# Recognizing gas vesicle protein K with a nanobody

A glutamate projects from a helix of bacterial gas vesicle protein K, with arginines nearby and hydrophobic side chains alongside. This helical surface is the target of a 114-residue nanobody. The effect of every substitution is inferred from predicted structures, so both structures and outcomes are computed, not measured.

Target: MQRAARPPRWNADPEEVRRAVLKLVLTLVELIRQLLERQAIRRMEAGTLTDDETESVGLALMRLHETIQDLARDFDISPDELNLDLGPAGKLM

Starting nanobody: QVQLVESGGGLVQAGGSLRLSCAASGSISSIYIMGWYRQAPGKQRELVAAISSSGITYYADSVKGRFTLSRDNAKNTVYLQMNSLKPEDTAVYYCNVIDSGQYWGQGTQVTVSS

Predicted complex (target, then binder):
């Protein structure tokens, strides 16, 4: 009897599913970080950032970067795996 | 905590080129926005160009196509290449870094004679 098992993707390794979810979450956080960079630059151009707001933006960007790096390291996700090419929309990083 | 040193300013004839440098020292993170502002006498300071750690760039309309911003992360240095300079570009140019705080250089004079 030569019956093939169901494709592995229907009963995917739980660790691989967890890793995929973690990559997605970290990618979304990196997207948010880059959107904050774009918004900060726009407000710098418009002259609408106060000194306090500018420092808060700098701190927020640093904390997001640190969080991404810490989580990627803790789950053995390389930075290259987070820098996905979204085609015409460009790179997230 | 972070110290910024600008260089490369000076006097140049219209149509000429200058390259400004801004070197950062001290405890700077790998995540920052670096930029150049300029201020002419009697005018408000304006953002000329900026670059983020993720490579997002901005150029003021008045300098697009003539100015190019680049950075060398190994040296923590940002460069502003200014080509086809016009008398209207005459100003003090200030380097600005947004890290976990905000830092400014002392400014470098650029004078473009007609």
């Amino acid at each position: 009897m030569q019956r093939a098992a169901r494709p592995p993707r229907w009963n995917a390794d739980p660790e691989e599913v967890r890793r995929a979810v973690l990559k997605l979450v970290l990618t979304l956080v990196e997207l948010i970080r880059q959107l904050l960079e774009r918004q900060a630059i726009r407000r710098m151009e418009a002259g609408t950032l106060t000194d306090d707001e500018t420092e808060s933006v700098g701190l927020a960007l640093m904390r997001l970067h640190e969080t991404i790096q810490d989580l990627a390291r803790d789950f053995d996700i390389s930075p290259d795996e987070l820098n996905l090419d979204l085609g015409p929309a460009g790179k997230l990083m | 905590q972070v110290q910024l040193v600008e260089s490369g300013g000076g006097l140049v004839q219209a149509g000429g080129s200058l390259r400004l440098s801004c070197a950062a020292s001290g405890s700077i993170s790998s995540i920052y926005i670096m930029g150049w502002y300029r201020q002419a006498p009697g005018k408000q300071r304006e953002l000329v160009a900026a670059i983020s750690s993720s490579g997002i760039t901005y150029y003021a309309d008045s300098v697009k196509g003539r100015f190019t911003l680049s950075r060398d992360n190994a040296k923590n240095t940002v460069y502003l290449q200014m080509n086809s300079l016009k008398p209207e570009d005459t100003a003090v140019y200030y380097c600005n870094v947004i890290d976990s705080g905000q830092y400014w250089g002392q400014g470098t004079q650029v004078t473009v004679s007609s």

Numbering is sequential along each chain, with no antibody scheme applied. Each step alters the parent, the best design so far. Initially, the binder's CDR2 meets the glutamate, target E37, while CDR1, CDR3 and the framework cover a patch around target I41, M44 and L61.

## 1. Y58S

With Y58S, the binder is predicted to hold the target about as tightly as its parent does. The CDR2 tyrosine rests against target I41 and E45, whereas serine hydrogen-bonds to E45. Binder Y32 also gains contact with target H65, and the binder's S54 backbone bonds to E37. These gains may offset the lost ring. The parent stays.

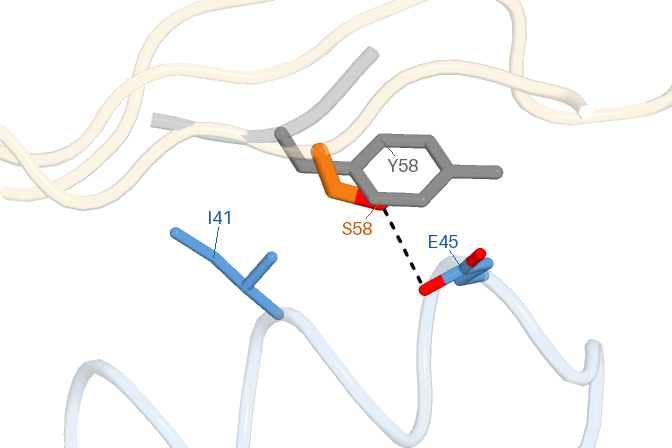
Y58S beside target I41 and E45, with the old side chain gray, the new one orange and target residues blue. These views use one predicted model apiece and draw its polar contacts as dashes; the text goes by what most predictions agree on, which may be fewer bonds.

## 2. Y58R, N96G, G101R

Once Y58R, N96G and G101R are introduced, predicted binding becomes far weaker. No reliable pose emerges. In the parent, Y58 covers target I41 and E45, while CDR3's N96 and G101 only graze target M44 and E55. Moving a flexible glycine could disturb the loop, but no substitution can be singled out. All are dropped.

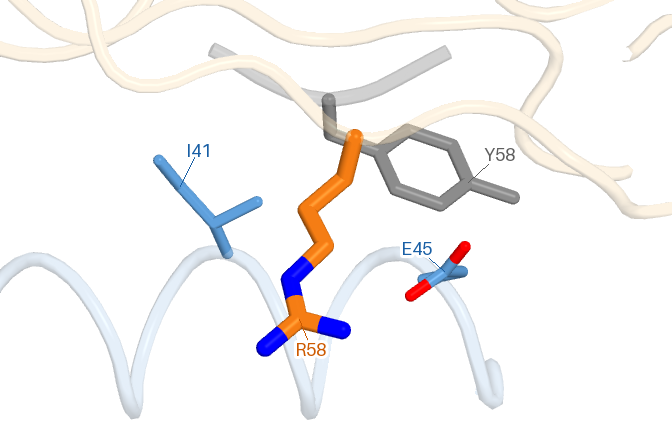
Y58R near target I41 and E45.

## 3. S29I, S54Y, D99Q

For S29I, S54Y and D99Q together, the computed verdict is unfavorable. The pose becomes uncertain. Binder S29 lightly touches target M62, and D99 brushes target G58 and L59. S54 is more engaged, contacting target Q34 and hydrogen-bonding to E37. Tyrosine may be too bulky there, though it is not tested alone. The parent stays.

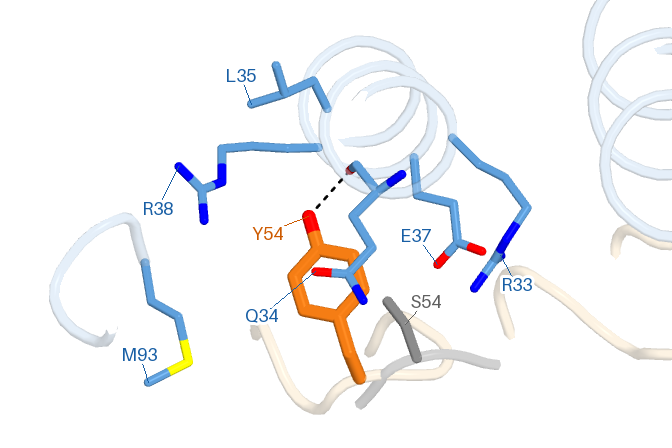
S54Y among target R33, Q34, E37 and R38.

## 4. S30F, S52R, I56V

S30F, S52R and I56V greatly loosen the binder's predicted grip. The model finds no convincing placement. In the parent, S30 skims target H65, S52 hydrogen-bonds to E37, and I56 lies against target Q34, R38 and I41. Arginine complements glutamate in charge but may not fit in a serine's space, and valine offers less surface than isoleucine. Their separate effects are unresolved, and none is kept.

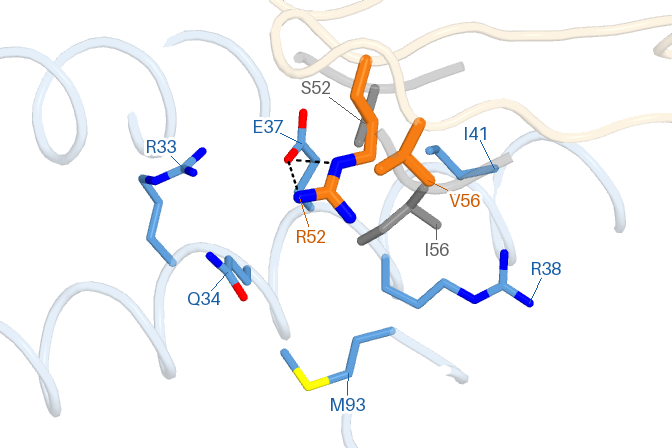
S52R and I56V near target Q34, E37, R38 and I41.

## 5. N96P

With N96P, the binder is expected to grip far worse. The asparagine hardly reaches target M44, yet the variant has no dependable pose. Proline restricts the backbone and removes its amide hydrogen, so distortion at the base of CDR3 is plausible. N96 stays.

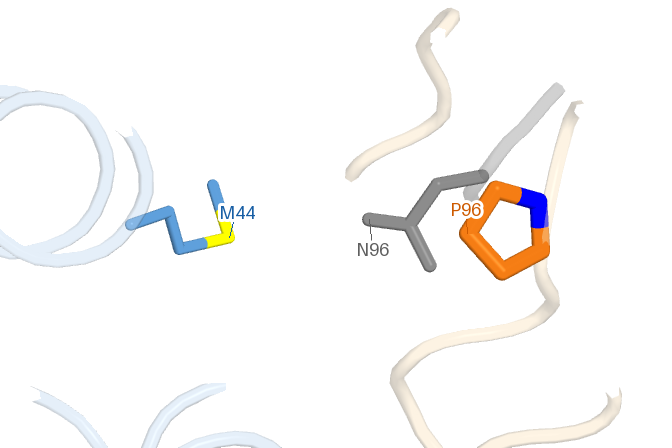
N96P near target M44.

## 6. S52N

The S52N variant is predicted to bind much more loosely. Serine sits against target E37 and hydrogen-bonds to it. Asparagine can also donate hydrogen bonds, but yields no trustworthy pose, suggesting that size and geometry matter as well as polarity. S52 stays.

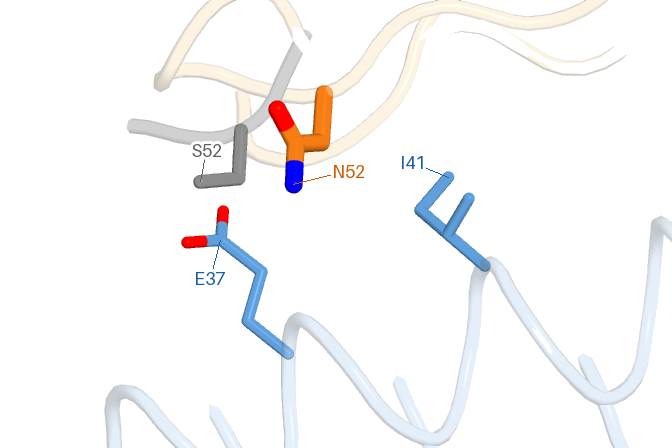
S52N beside target E37 and I41.

## 7. S54D, I98H, Q102K

Once S54D, I98H and Q102K are introduced, the modelled binding is far weaker. The variant cannot be placed with confidence. The substitutions put a negative charge at a position that bonds to target E37, a polar ring where I98 meets target M44 and T54, and a lysine where Q102 bonds to target D51. Any could contribute, and all are discarded.

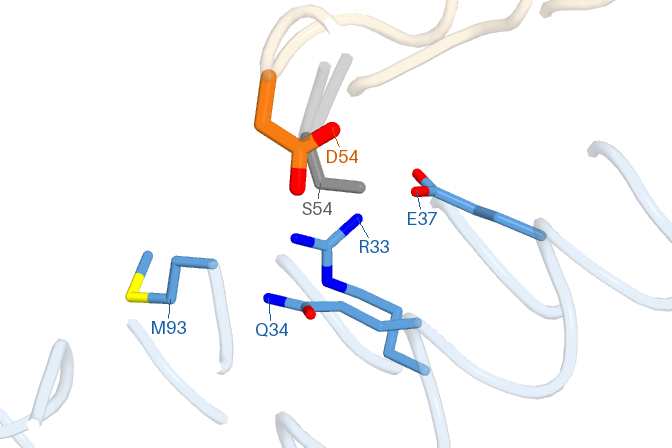
S54D, laid onto the parent's pose, near target R33, Q34 and E37.

## 8. S52I

For S52I, the prediction is strongly unfavorable. Again there is no reliable pose. Isoleucine adds branched bulk and cannot replace serine's hydrogen bond to target E37. Arginine, asparagine and isoleucine differ in chemistry but are all larger than serine, which suggests a confined site suited to a small hydroxyl. S52 stays.

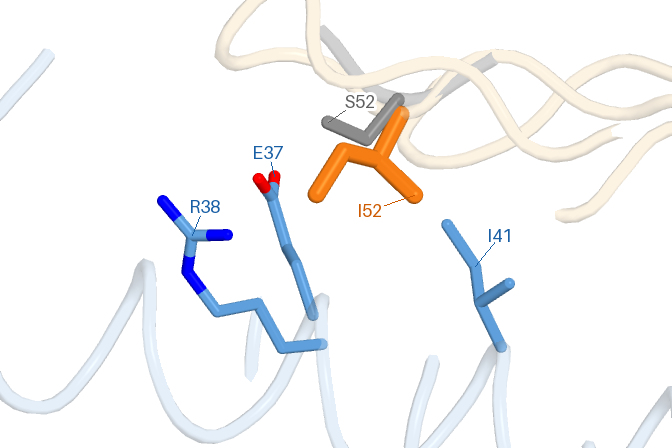
S52I, laid onto the parent's pose, near target E37, R38 and I41.

## 9. S54N

S54N sharply loosens the computed grip. The parent's serine nestles against target Q34 while bonding to E37, and the asparagine variant has no settled pose. The longer amide probably cannot reproduce that close arrangement. S54 stays.

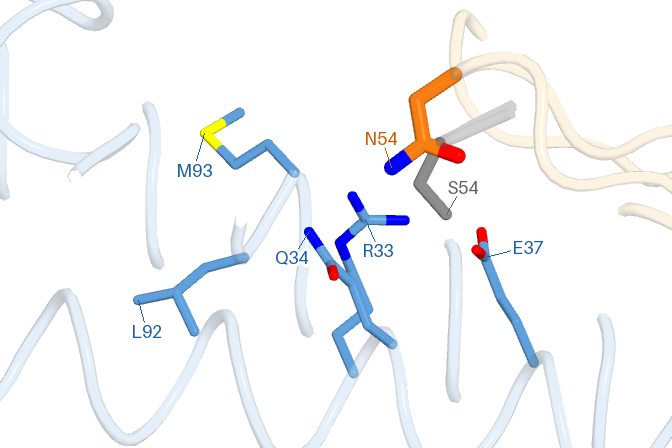
S54N, laid onto the parent's pose, beside target R33, Q34 and E37.

## 10. S54D

With S54D alone, the predicted grip is worse. Aspartate forms a salt bridge with target R38 but brings its negative charge close to E37, where serine offered a hydrogen bond. Binder S52 also loses its bond to E37, although binder I33 and the S53 backbone gain contacts there. The salt bridge apparently does not cover the cost, and S54 stays.

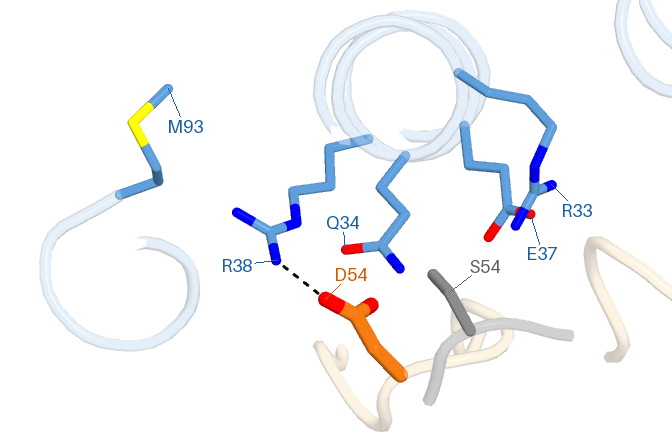
S54D near target Q34, E37 and R38.

## 11. S29H

The S29H variant is predicted to bind more tightly. In CDR1, serine only grazes target M62, and histidine makes no persistent contact. Nearby binder Y32, however, gains contact with target H65. An adjustment of the loop is possible, but that contact also appears in step 1 without net benefit, so the explanation is incomplete. This variant becomes the parent.

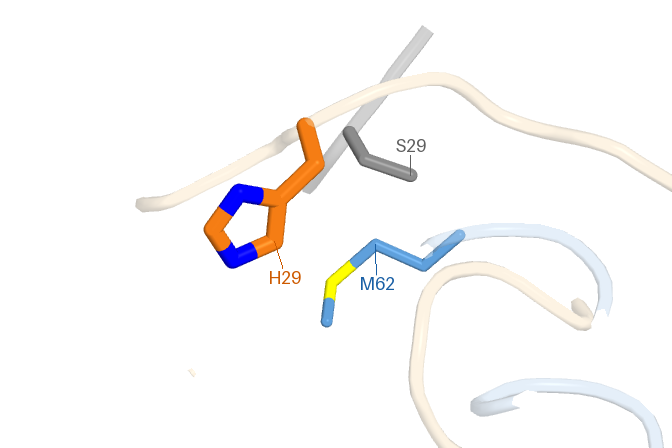
S29H near target M62.

## 12. M34A

Once M34A is introduced, the binder is expected to bind more tightly. Neither side chain steadily touches the target. Binder I33 gains contact with target L61, while I98 loses contact with target M44. This exchange does not clearly explain the result, though a smaller residue may let CDR1 settle differently. A34 is carried forward.

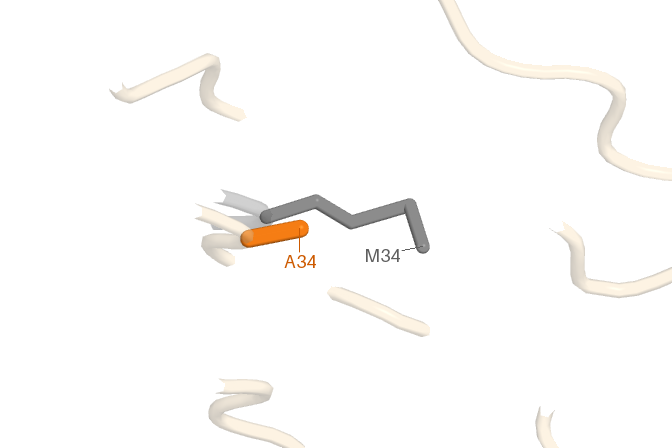
M34A, with no target residue close enough to be drawn.

## 13. Y32D

For Y32D, the computed verdict is strongly unfavorable. The CDR1 tyrosine spans target L61, M62 and H65, whereas aspartate reaches only L61. The binder's S54 backbone also loses its bond to E37, although I98 regains M44. Placing a carboxylate against a largely nonpolar patch, with nothing to replace the ring's contacts, is probably costly. The parent stays.

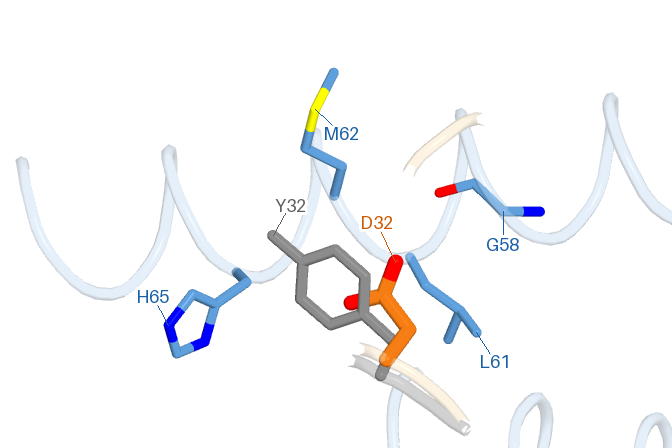
Y32D beside target G58, L61, M62 and H65.

## 14. I98H

I98H loosens the predicted grip. Isoleucine contacts target T54, and histidine reaches both T54 and M44, but the pose shifts. Binder Y32 leaves target M62 and H65 for T54, V57 and G58, and binder I33 loses L61. The ring seems to gain local contact at the expense of CDR1's seating. I98 stays.

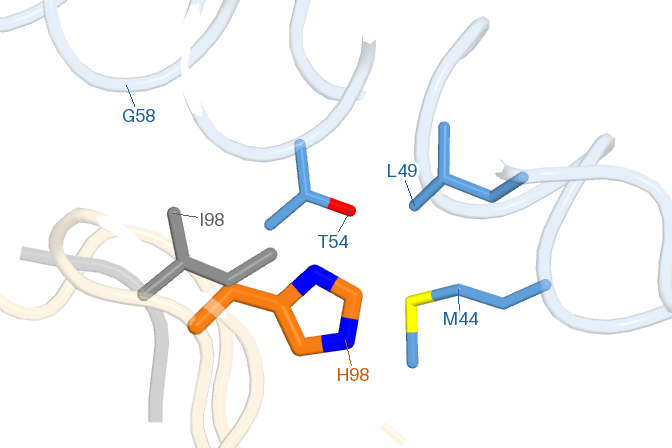
I98H among target M44, L49, T54 and G58.

## 15. Y32S, S53D, D99G

With Y32S, S53D and D99G, the binder is predicted to grip better. Binder S32 gives up the ring's reach to H65 but hydrogen-bonds to the target backbone at G58 and M62, fitting against G58 and L61. D53 trades serine's hydrogen bonds to target R33 and E37 for a salt bridge with R33, despite the like charge of E37 nearby. G99 forms a backbone-to-backbone hydrogen bond with target L59, which aspartate only brushed. Binder I98 regains M44, and H29 is out of contact with M62.

Small residues may let the loops approach the helix closely, but no single substitution can take the credit. All three are carried forward.

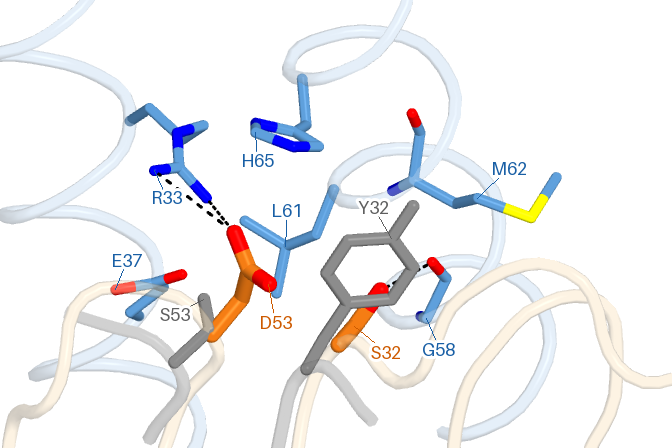
Y32S and S53D near target R33, E37, G58, L61 and M62.

## 16. S30D

The S30D variant is predicted to bind much like its parent. Aspartate makes fuller contact with target M62 than serine does, but approaches the negative charge of target E66. The effects may cancel, and S30 stays.

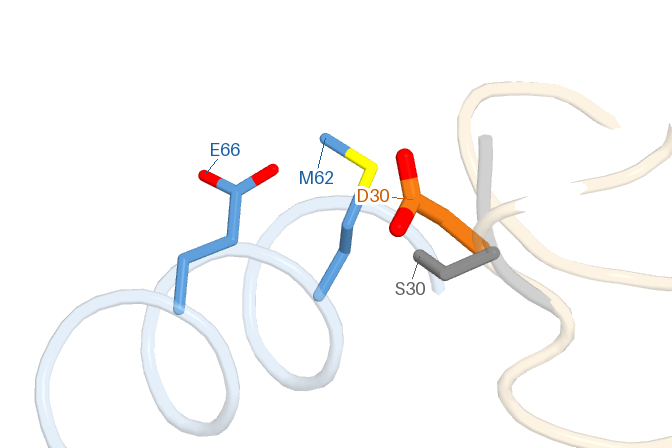
S30D near target M62 and E66.

## What the target asks of a binder

The best design is that of step 15, carrying S29H, Y32S, M34A, S53D and D99G. Its interface is confidently modelled, and its predicted binding is far better than at the start.

Final nanobody: QVQLVESGGGLVQAGGSLRLSCAASGSIHSISIAGWYRQAPGKQRELVAAISDSGITYYADSVKGRFTLSRDNAKNTVYLQMNSLKPEDTAVYYCNVIGSGQYWGQGTQVTVSS

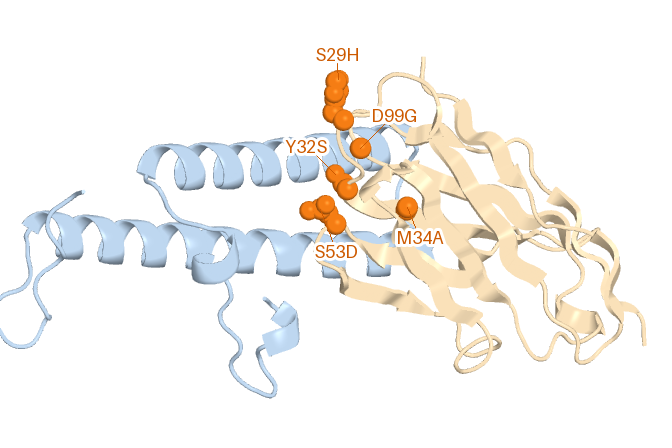
The final complex, with the target pale blue, the binder pale orange and side chains that differ from the start as orange spheres.

The predictions favor small hydroxyl donors at binder positions 52 and 54, both directed at target E37. Aspartate at 53 pairs with target R33 in the best design. Binder I33, L47, A50, I56, Y58 and I98 supply nonpolar surface around target R38, I41 and M44, although position 58 also accepts serine.

Along the target helix bearing G58 to M62, the favored combination is serine at binder 32 and glycine at 99, both bonding to target backbone. H29 and A34 appear to help indirectly.

The predictions argue against larger residues at 52 or 54, aspartate at 32, proline at 96 and histidine at 98. An added charge should be weighed against all its neighbors, since a salt bridge alone does not ensure better predicted binding.